Biochemist: The target is a bacterial HMA domain-containing protein, possibly just one domain of it: MMAKTHLKIEGMTCQHCVSHVTEALEAVPGVTSAKVNLKKGEAVVKSEDTSLEQLSAAVSSAGYQVV

The starting binder is a nanobody: QVQLVESGGALVQPGGSLRLSCAASGFDISFYLMRWYRQAPGKEREWVAAITSLFSFRTYEDSVKGRFTISRDDARNTVYLQMNSLKPEDTAVYYCAARRSTRYADQDDDEDKEHWGQGTQVTVSS

A model of the two together, with the target as the first chain:
Amino acid sequence: MMAKTHLKIEGMTCQHCVSHVTEALEAVPGVTSAKVNLKKGEAVVKSEDTSLEQLSAAVSSAGYQVV
Amino acid sequence: QVQLVESGGALVQPGGSLRLSCAASGFDISFYLMRWYRQAPGKEREWVAAITSLFSFRTYEDSVKGRFTISRDDARNTVYLQMNSLKPEDTAVYYCAARRSTRYADQDDDEDKEHWGQGTQVTVSS
């Protein structure tokens, strides 16, 4: 089952930050796409069989915070 | 024609090592998230490892952490899975998969399809 998860992310200040978060989220098993918006500080993640905990951990490992 | 071909699967003793290769043709893996999956007889396919395109972030399923290493050689259009300290529970057909990174997809693309290889058999047995 494919799901969309919206994340609010603090700490993204530039396009390099966006690329970093995007790849960290894409590395989570089950994620098919991660679209990150710098101005809104949000990510929309399409995934199958992923948890919010996994996605939040990926963002934290990239150096940012899900709020 | 897009193709992924896995190789390197073999019969090996517990504690042994194998290196799997996944050679891609018809597309450039430098734009792709690359993953390994495995499927043991009678079980569902499970994810094993992934490596991202730009930053080469590597992630692993918990049971293989410290034993398996995923790597990529974009110049050779090939991804590898180095498997050390192999255990009988690692016995499976191993599949390589590729999905275009969303950083390189535009708004008009269909949801990216995953490309799959045919699999290579790894058997760990005394």
């Amino acid at each position: 089952m494919m799901a969309k998860t919206h994340l609010k992310i603090e700490g993204m200040t530039c396009q390099h930050c966006v690329s970093h978060v995007t790849e960290a989220l894409e590395a989570v098993p089950g994620v098919t796409s991660a679209k990150v918006n710098l101005k809104k500080g949000e990510a929309v993640v399409k995934s199958e069989d992923t948890s919010l905990e996994q996605l939040s951990a990926a963002v934290s490992s990239a150096g940012y915070q899900v709020v | 024609q897009v193709q992924l071909v896995e190789s390197g699967g073999a019969l090996v003793q517990p504690g042994g090592s194998l290196r799997l290769s996944c050679a891609a043709s018809g597309f450039d893996i430098s734009f792709y998230l690359m993953r390994w999956y495995r499927q043991a007889p009678g079980k569902e396919r499970e994810w094993v490892a992934a490596i991202t395109s730009l930053f080469s972030f590597r992630t692993y399923e918990d049971s293989v952490k410290g034993r398996f290493t995923i790597s990529r050689d974009d110049a050779r259009n090939t991804v590898y899975l180095q498997m050390n300290s192999l255990k009988p529970e690692d016995t499976a057909v191993y599949y390589c998969a590729a999905r275009r990174s969303t950083r390189y997809a535009d708004q008009d693309d269909d949801e990216d399809k995953e490309h799959w290889g045919q699999g290579t058999q790894v058997t760990v047995s005394s």

Where does it sit?

Structural biologist: Mainly on the target helix carrying E23 and E26, and on the adjoining loop and strand. Every structure and binding outcome here is computed, not measured. Numbering runs sequentially along each chain.

Biochemist: Binder L33, in CDR1, rests against target E26. Which binds more strongly, L33→Y or the starting baseline?

Structural biologist: The baseline is predicted to. The variant has no reliable pose; tyrosine may be too bulky here.

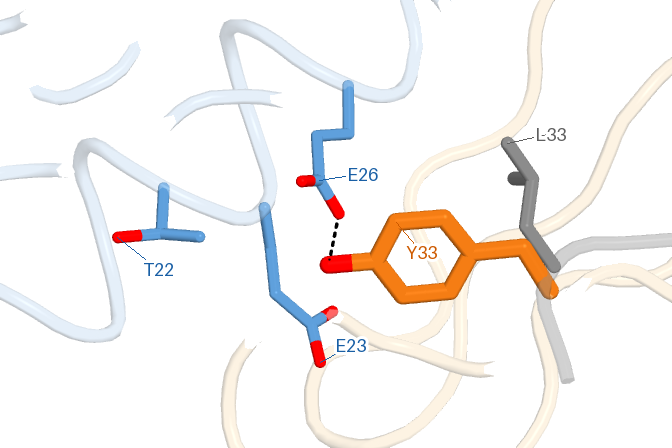
L33→Y near target T22, E23 and E26, with the old side chain gray, the new one orange and target residues blue. Dashes in these pictures mark polar contacts in a single prediction; the text goes by what most predictions agree on, which may be fewer bonds.

Biochemist: In CDR2, L54 hydrogen-bonds to target E23 through its backbone. Does binding survive L54→H intact?

Structural biologist: Yes, predicted binding holds level. Binder S53 loses its backbone bond to E23, but H54 keeps its own, which needs no particular side chain.

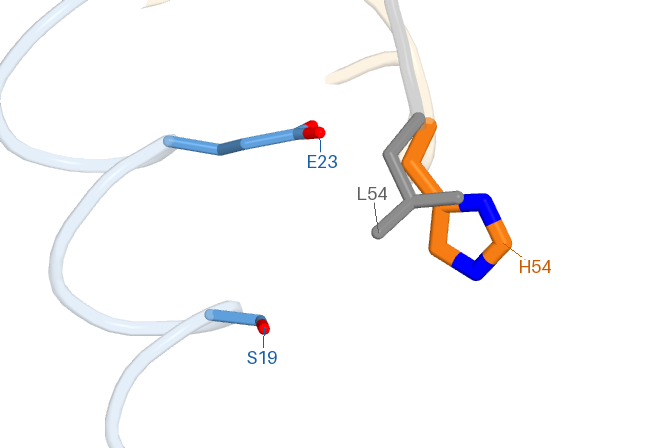
L54→H beside target S19 and E23.

Biochemist: Binder T52 bonds to target E23 and touches A27, while T102 in CDR3 bonds to target E26 and A34. Would T52→S/T102→Y bind better or worse?

Structural biologist: About the same, by prediction. The pose is uncertain, however, so contacts cannot explain the tie. The baseline stays.

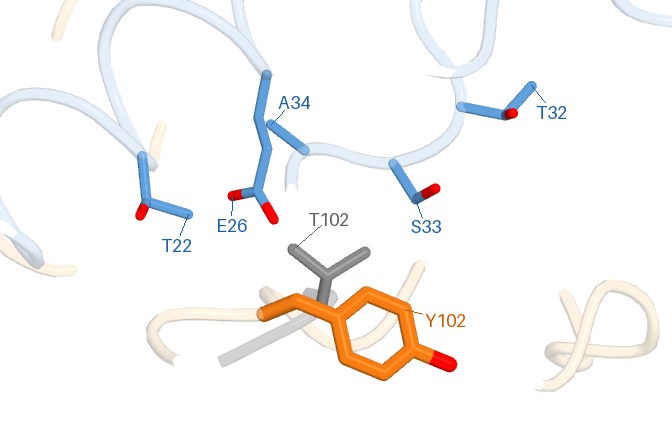
T102→Y among target T22, E26, T32, S33 and A34.

Biochemist: Could L54→Y, at that backbone contact with target E23, boost affinity?

Structural biologist: No, modelled binding stays level, so leucine remains. The backbone bond persists, and a new salt bridge from binder D112 to target K46 brings no evident benefit.

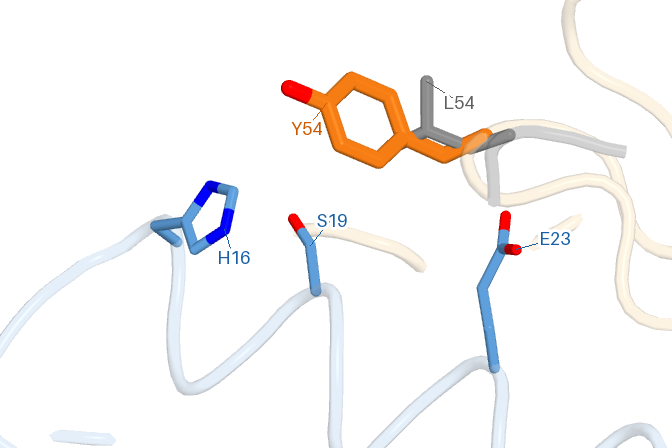
L54→Y near target H16, S19 and E23.

Biochemist: F57 in CDR2 lies against target H20, E23 and A24. How does F57→I rank against the baseline?

Structural biologist: It is predicted stronger and becomes the baseline. Isoleucine covers target E23, A24 and A27, perhaps fitting the small alanines better than a ring does. Binder R103 also gains contact with target S19, and binder D108 forms a salt bridge with target K35.

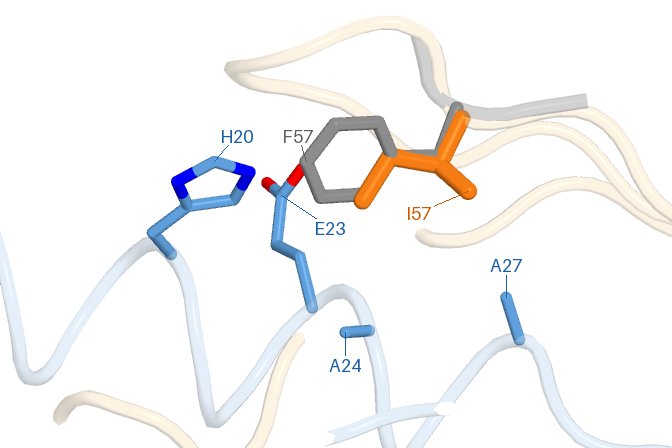
F57→I with target H20, E23, A24 and A27.

Biochemist: Binder L33 now only grazes target E26. Does binding withstand L33→V?

Structural biologist: Yes, and it is predicted to improve, so valine is kept. It sits against E26, while binder R103 adds a hydrogen bond to target S19 and contact with E23. The shorter side chain may let the surfaces settle closer.

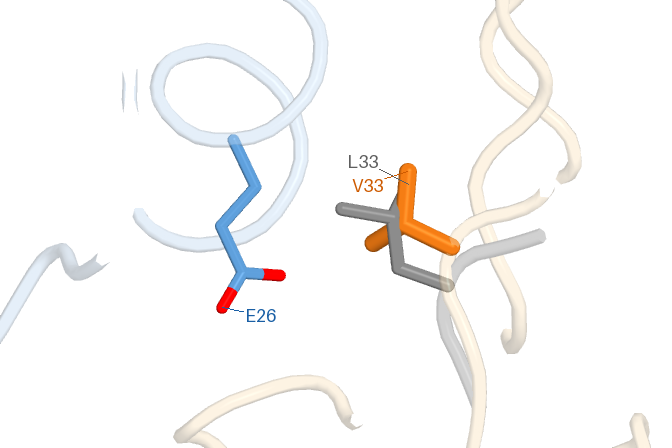
L33→V beside target E26.

Biochemist: F55 in CDR2 covers target H16, S19, H20 and E23, and its backbone bonds to E23. Would F55→N bind better or worse?

Structural biologist: Far worse in the prediction, with no dependable pose. A small polar amide probably cannot replace the ring's broad contact with the helix.

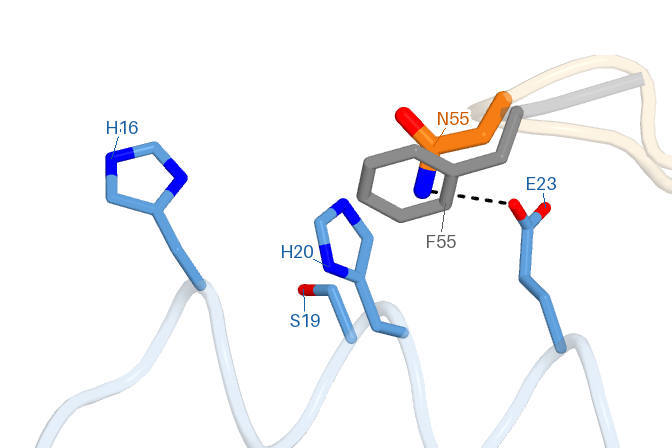
F55→N with target H16, S19, H20 and E23.

Biochemist: Binder S56 brushes target E23, and R103 in CDR3 bonds to target S19 and touches T22 and E23. Could S56→R/R103→N boost binding?

Structural biologist: Yes, a gain is predicted, and both carry forward. R56 still only brushes the target; N103 bonds to the backbone of target S19 and touches T22. That bond may help, but this pair alone cannot apportion credit.

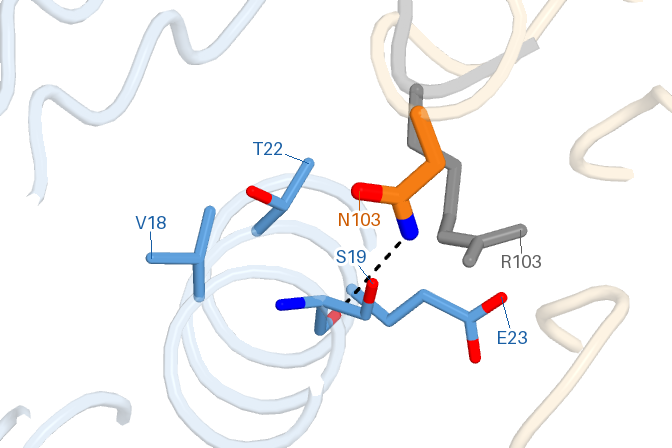
R103→N near target V18, S19, T22 and E23.

Biochemist: A50 in CDR2 scarcely reaches target A27, while binder F55 covers the helix. Which is stronger, A50→Y/F55→T or the baseline?

Structural biologist: The baseline, by a wide predicted margin. The variant cannot be placed reliably. Losing the F55 ring again is a plausible cause, though tyrosine might also crowd the interface.

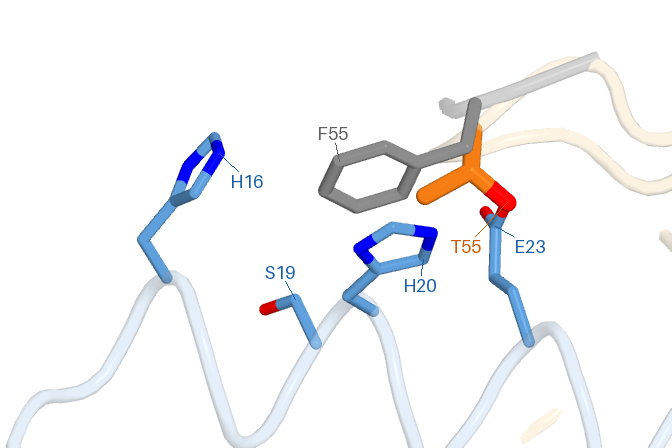
F55→T laid onto the earlier design's pose, with target H16, S19, H20 and E23.

Biochemist: Binder T102 bonds to target E26 and A34 and touches S33; binder N103 meets target S19 and T22. Does binding survive T102→S/N103→Y?

Structural biologist: Yes, it is computed to be about equal, and the baseline stands. Serine's hydroxyl preserves the bonding. Tyrosine loses the bond to target S19 but reaches V18, and binder E111 bonds to target S33, so gains and losses may cancel.

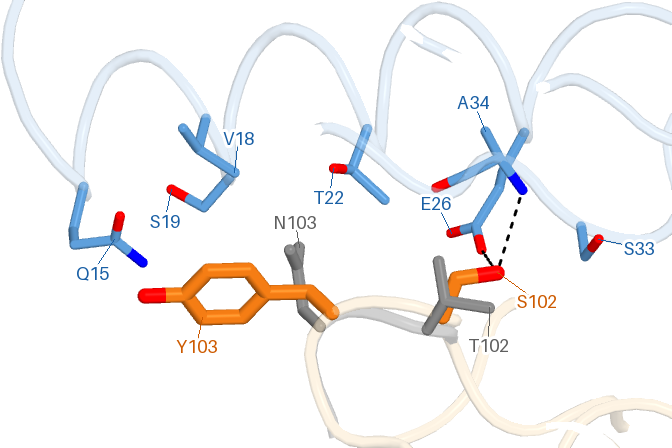
T102→S/N103→Y with target residues including V18, S19, T22, E26 and A34.

Biochemist: Would N103→R alone, replacing the asparagine bonded to target S19, do better or worse?

Structural biologist: Worse, the prediction says. Arginine only rests on target S19, without the hydrogen bond or T22 contact, which suggests why asparagine suits this background.

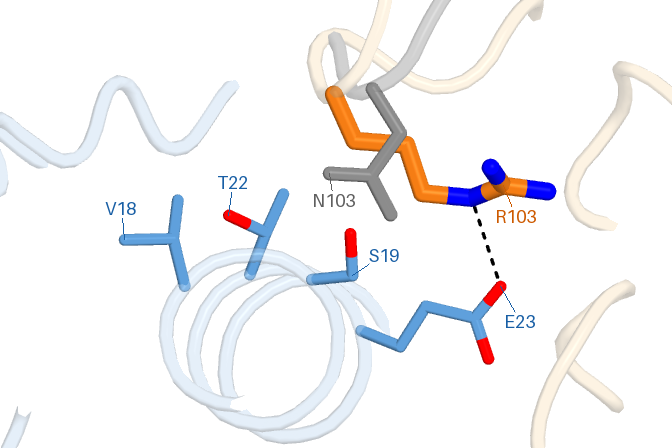
N103→R near target V18, S19, T22 and E23.

Biochemist: D112 in CDR3 has no lasting target contact. Could pairing its mutation with that same change, N103→R/D112→P, boost binding?

Structural biologist: Yes, predicted binding rises, making this the baseline. R103 now forms a salt bridge with target E23, touches S19 and T22, and bonds through its backbone to Q15. Binder Y104 meets target Q15, and binder T102 and A105 meet target K35, with T102 leaving target S33. Since arginine alone does worse, proline makes the difference, perhaps by restraining the loop.

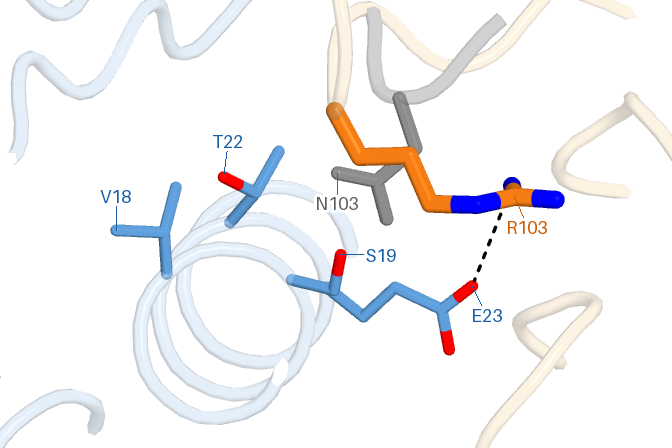
N103→R from the paired variant, with target V18, S19, T22 and E23.

Biochemist: Binder L54 still offers target E23 its backbone bond. How does L54→I rank?

Structural biologist: The baseline is predicted far stronger. Isoleucine keeps the bond and adds contact with E23, but binder R103 loses its salt bridge, and Y104 and A105 lose their packing. Histidine and tyrosine are tolerated in the starting design, so branching next to the backbone may be the problem.

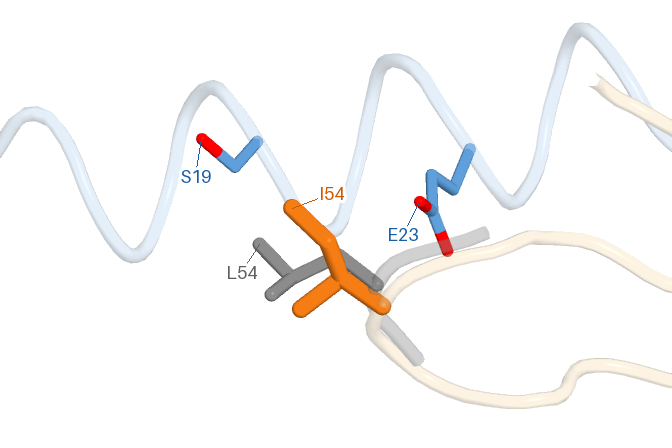
L54→I beside target S19 and E23.

Biochemist: R99 in CDR3 leans on target T32. Does binding come through R99→Q intact?

Structural biologist: No, it weakens in the model. The shorter glutamine hardly reaches T32, and binder Y104, A105 and Q107 lose contacts with target Q15 and K35. Arginine may help position the loop.

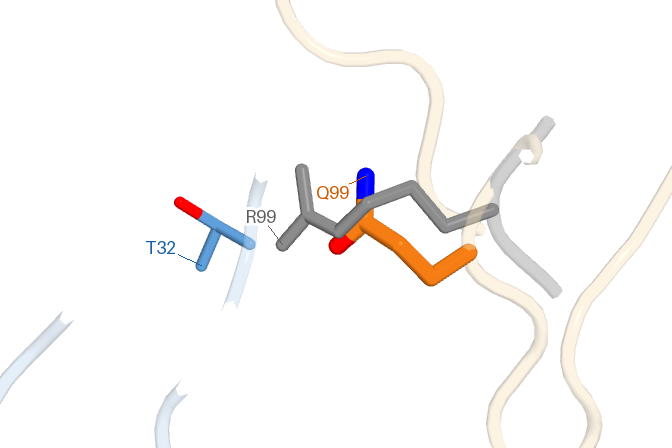
R99→Q beside target T32.

Biochemist: S101 in CDR3 hydrogen-bonds to target E26. Would S101→K bind better or worse?

Structural biologist: Far worse, by prediction. Lysine pairs with target E23 instead, while binder R103 loses its hold on target S19, T22 and E23. The new charge seems to displace an existing partner.

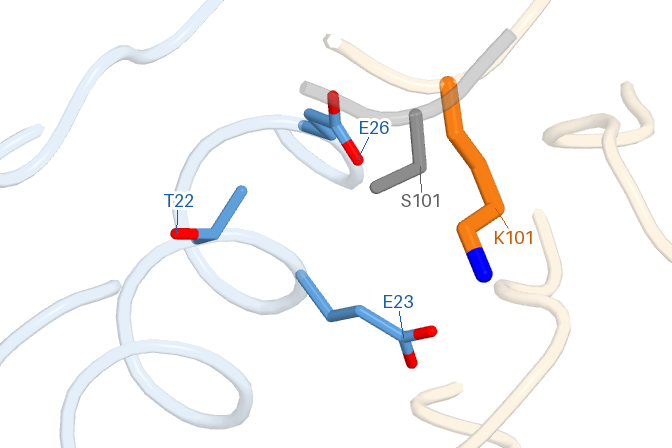
S101→K with target T22, E23 and E26.

Biochemist: In CDR3, Y104 rests on target Q15, and D110 skims target K35. Could Y104→R/D110→L raise affinity?

Structural biologist: No, it is expected to fall. Neither new residue holds a steady contact, and binder A105 and Q107 let go of target K35 and V44. Either losing the ring or removing a negative charge near lysine could contribute.

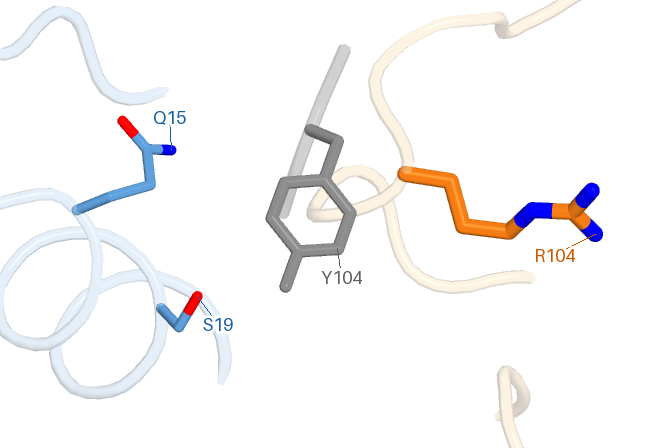
Y104→R near target Q15 and S19.

Biochemist: T52 in CDR2 bonds to target E23 and nestles against it and A27. Which is stronger, T52→K or the baseline?

Structural biologist: The prediction heavily favors the baseline and gives the variant no trustworthy pose. Lysine is probably too long for this spot, despite the nearby acids.

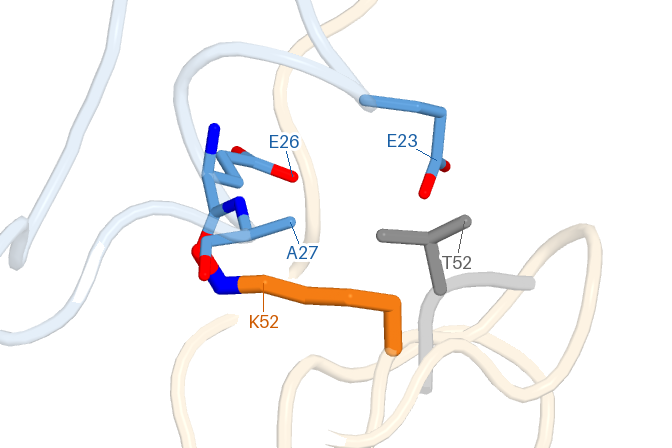
T52→K with target E23, E26 and A27.

Biochemist: Binder R56 grazes target E23, and binder P112 grazes target T32 and S33. Does binding survive R56→K/P112→I?

Structural biologist: No, predicted binding drops sharply. K56 remains marginal and I112 makes no stable contact, while binder I57, T102 and Y104 lose packing on target A27, K35 and Q15, respectively. Losing proline's rigidity would fit, but neither mutation is isolated.

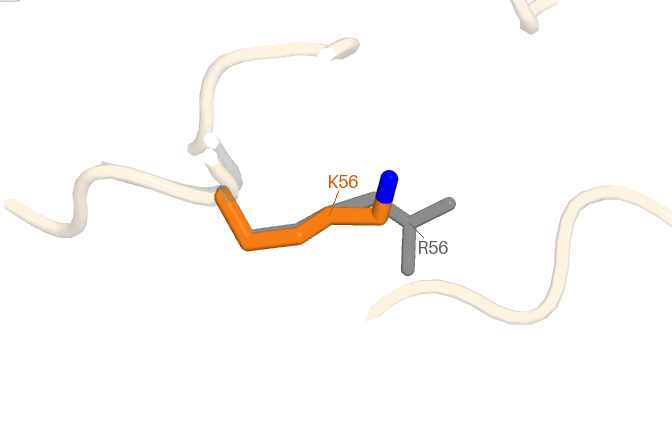
R56→K, with no target residue close enough to be drawn.

Biochemist: Which design comes out best overall?

Structural biologist: The one carrying L33→V/S56→R/F57→I/D112→P, with position 103 back to arginine. It is predicted to bind far better than the start, with a confidently modelled interface: QVQLVESGGALVQPGGSLRLSCAASGFDISFYVMRWYRQAPGKEREWVAAITSLFRIRTYEDSVKGRFTISRDDARNTVYLQMNSLKPEDTAVYYCAARRSTRYADQDDDEPKEHWGQGTQVTVSS

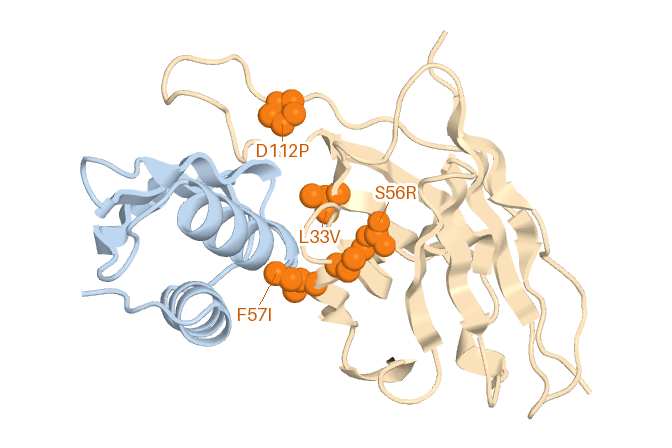
The final complex, with the target pale blue, the binder pale orange and side chains that differ from the start as orange spheres.

Biochemist: So what does this target want from a binder?

Structural biologist: The predictions favor well-placed polar partners for its two helical glutamates. Target E23 takes bonds from binder T52, S53, the CDR2 backbone and R103. Target E26 takes small hydroxyl side chains at binder 101 and 102. Around these, the binder does best with an aromatic ring at 55 and compact hydrophobic residues at 33 and 57.

In CDR3, they favor R99 against target T32, and proline at 112 when arginine occupies 103, with the loop reaching target Q15, K35 and K46. They argue against lysine at binder 52 or 101, tyrosine at 33, isoleucine at 54 and small polar residues at 55. Even beside an acidic helix, positive charge appears useful only where it fits.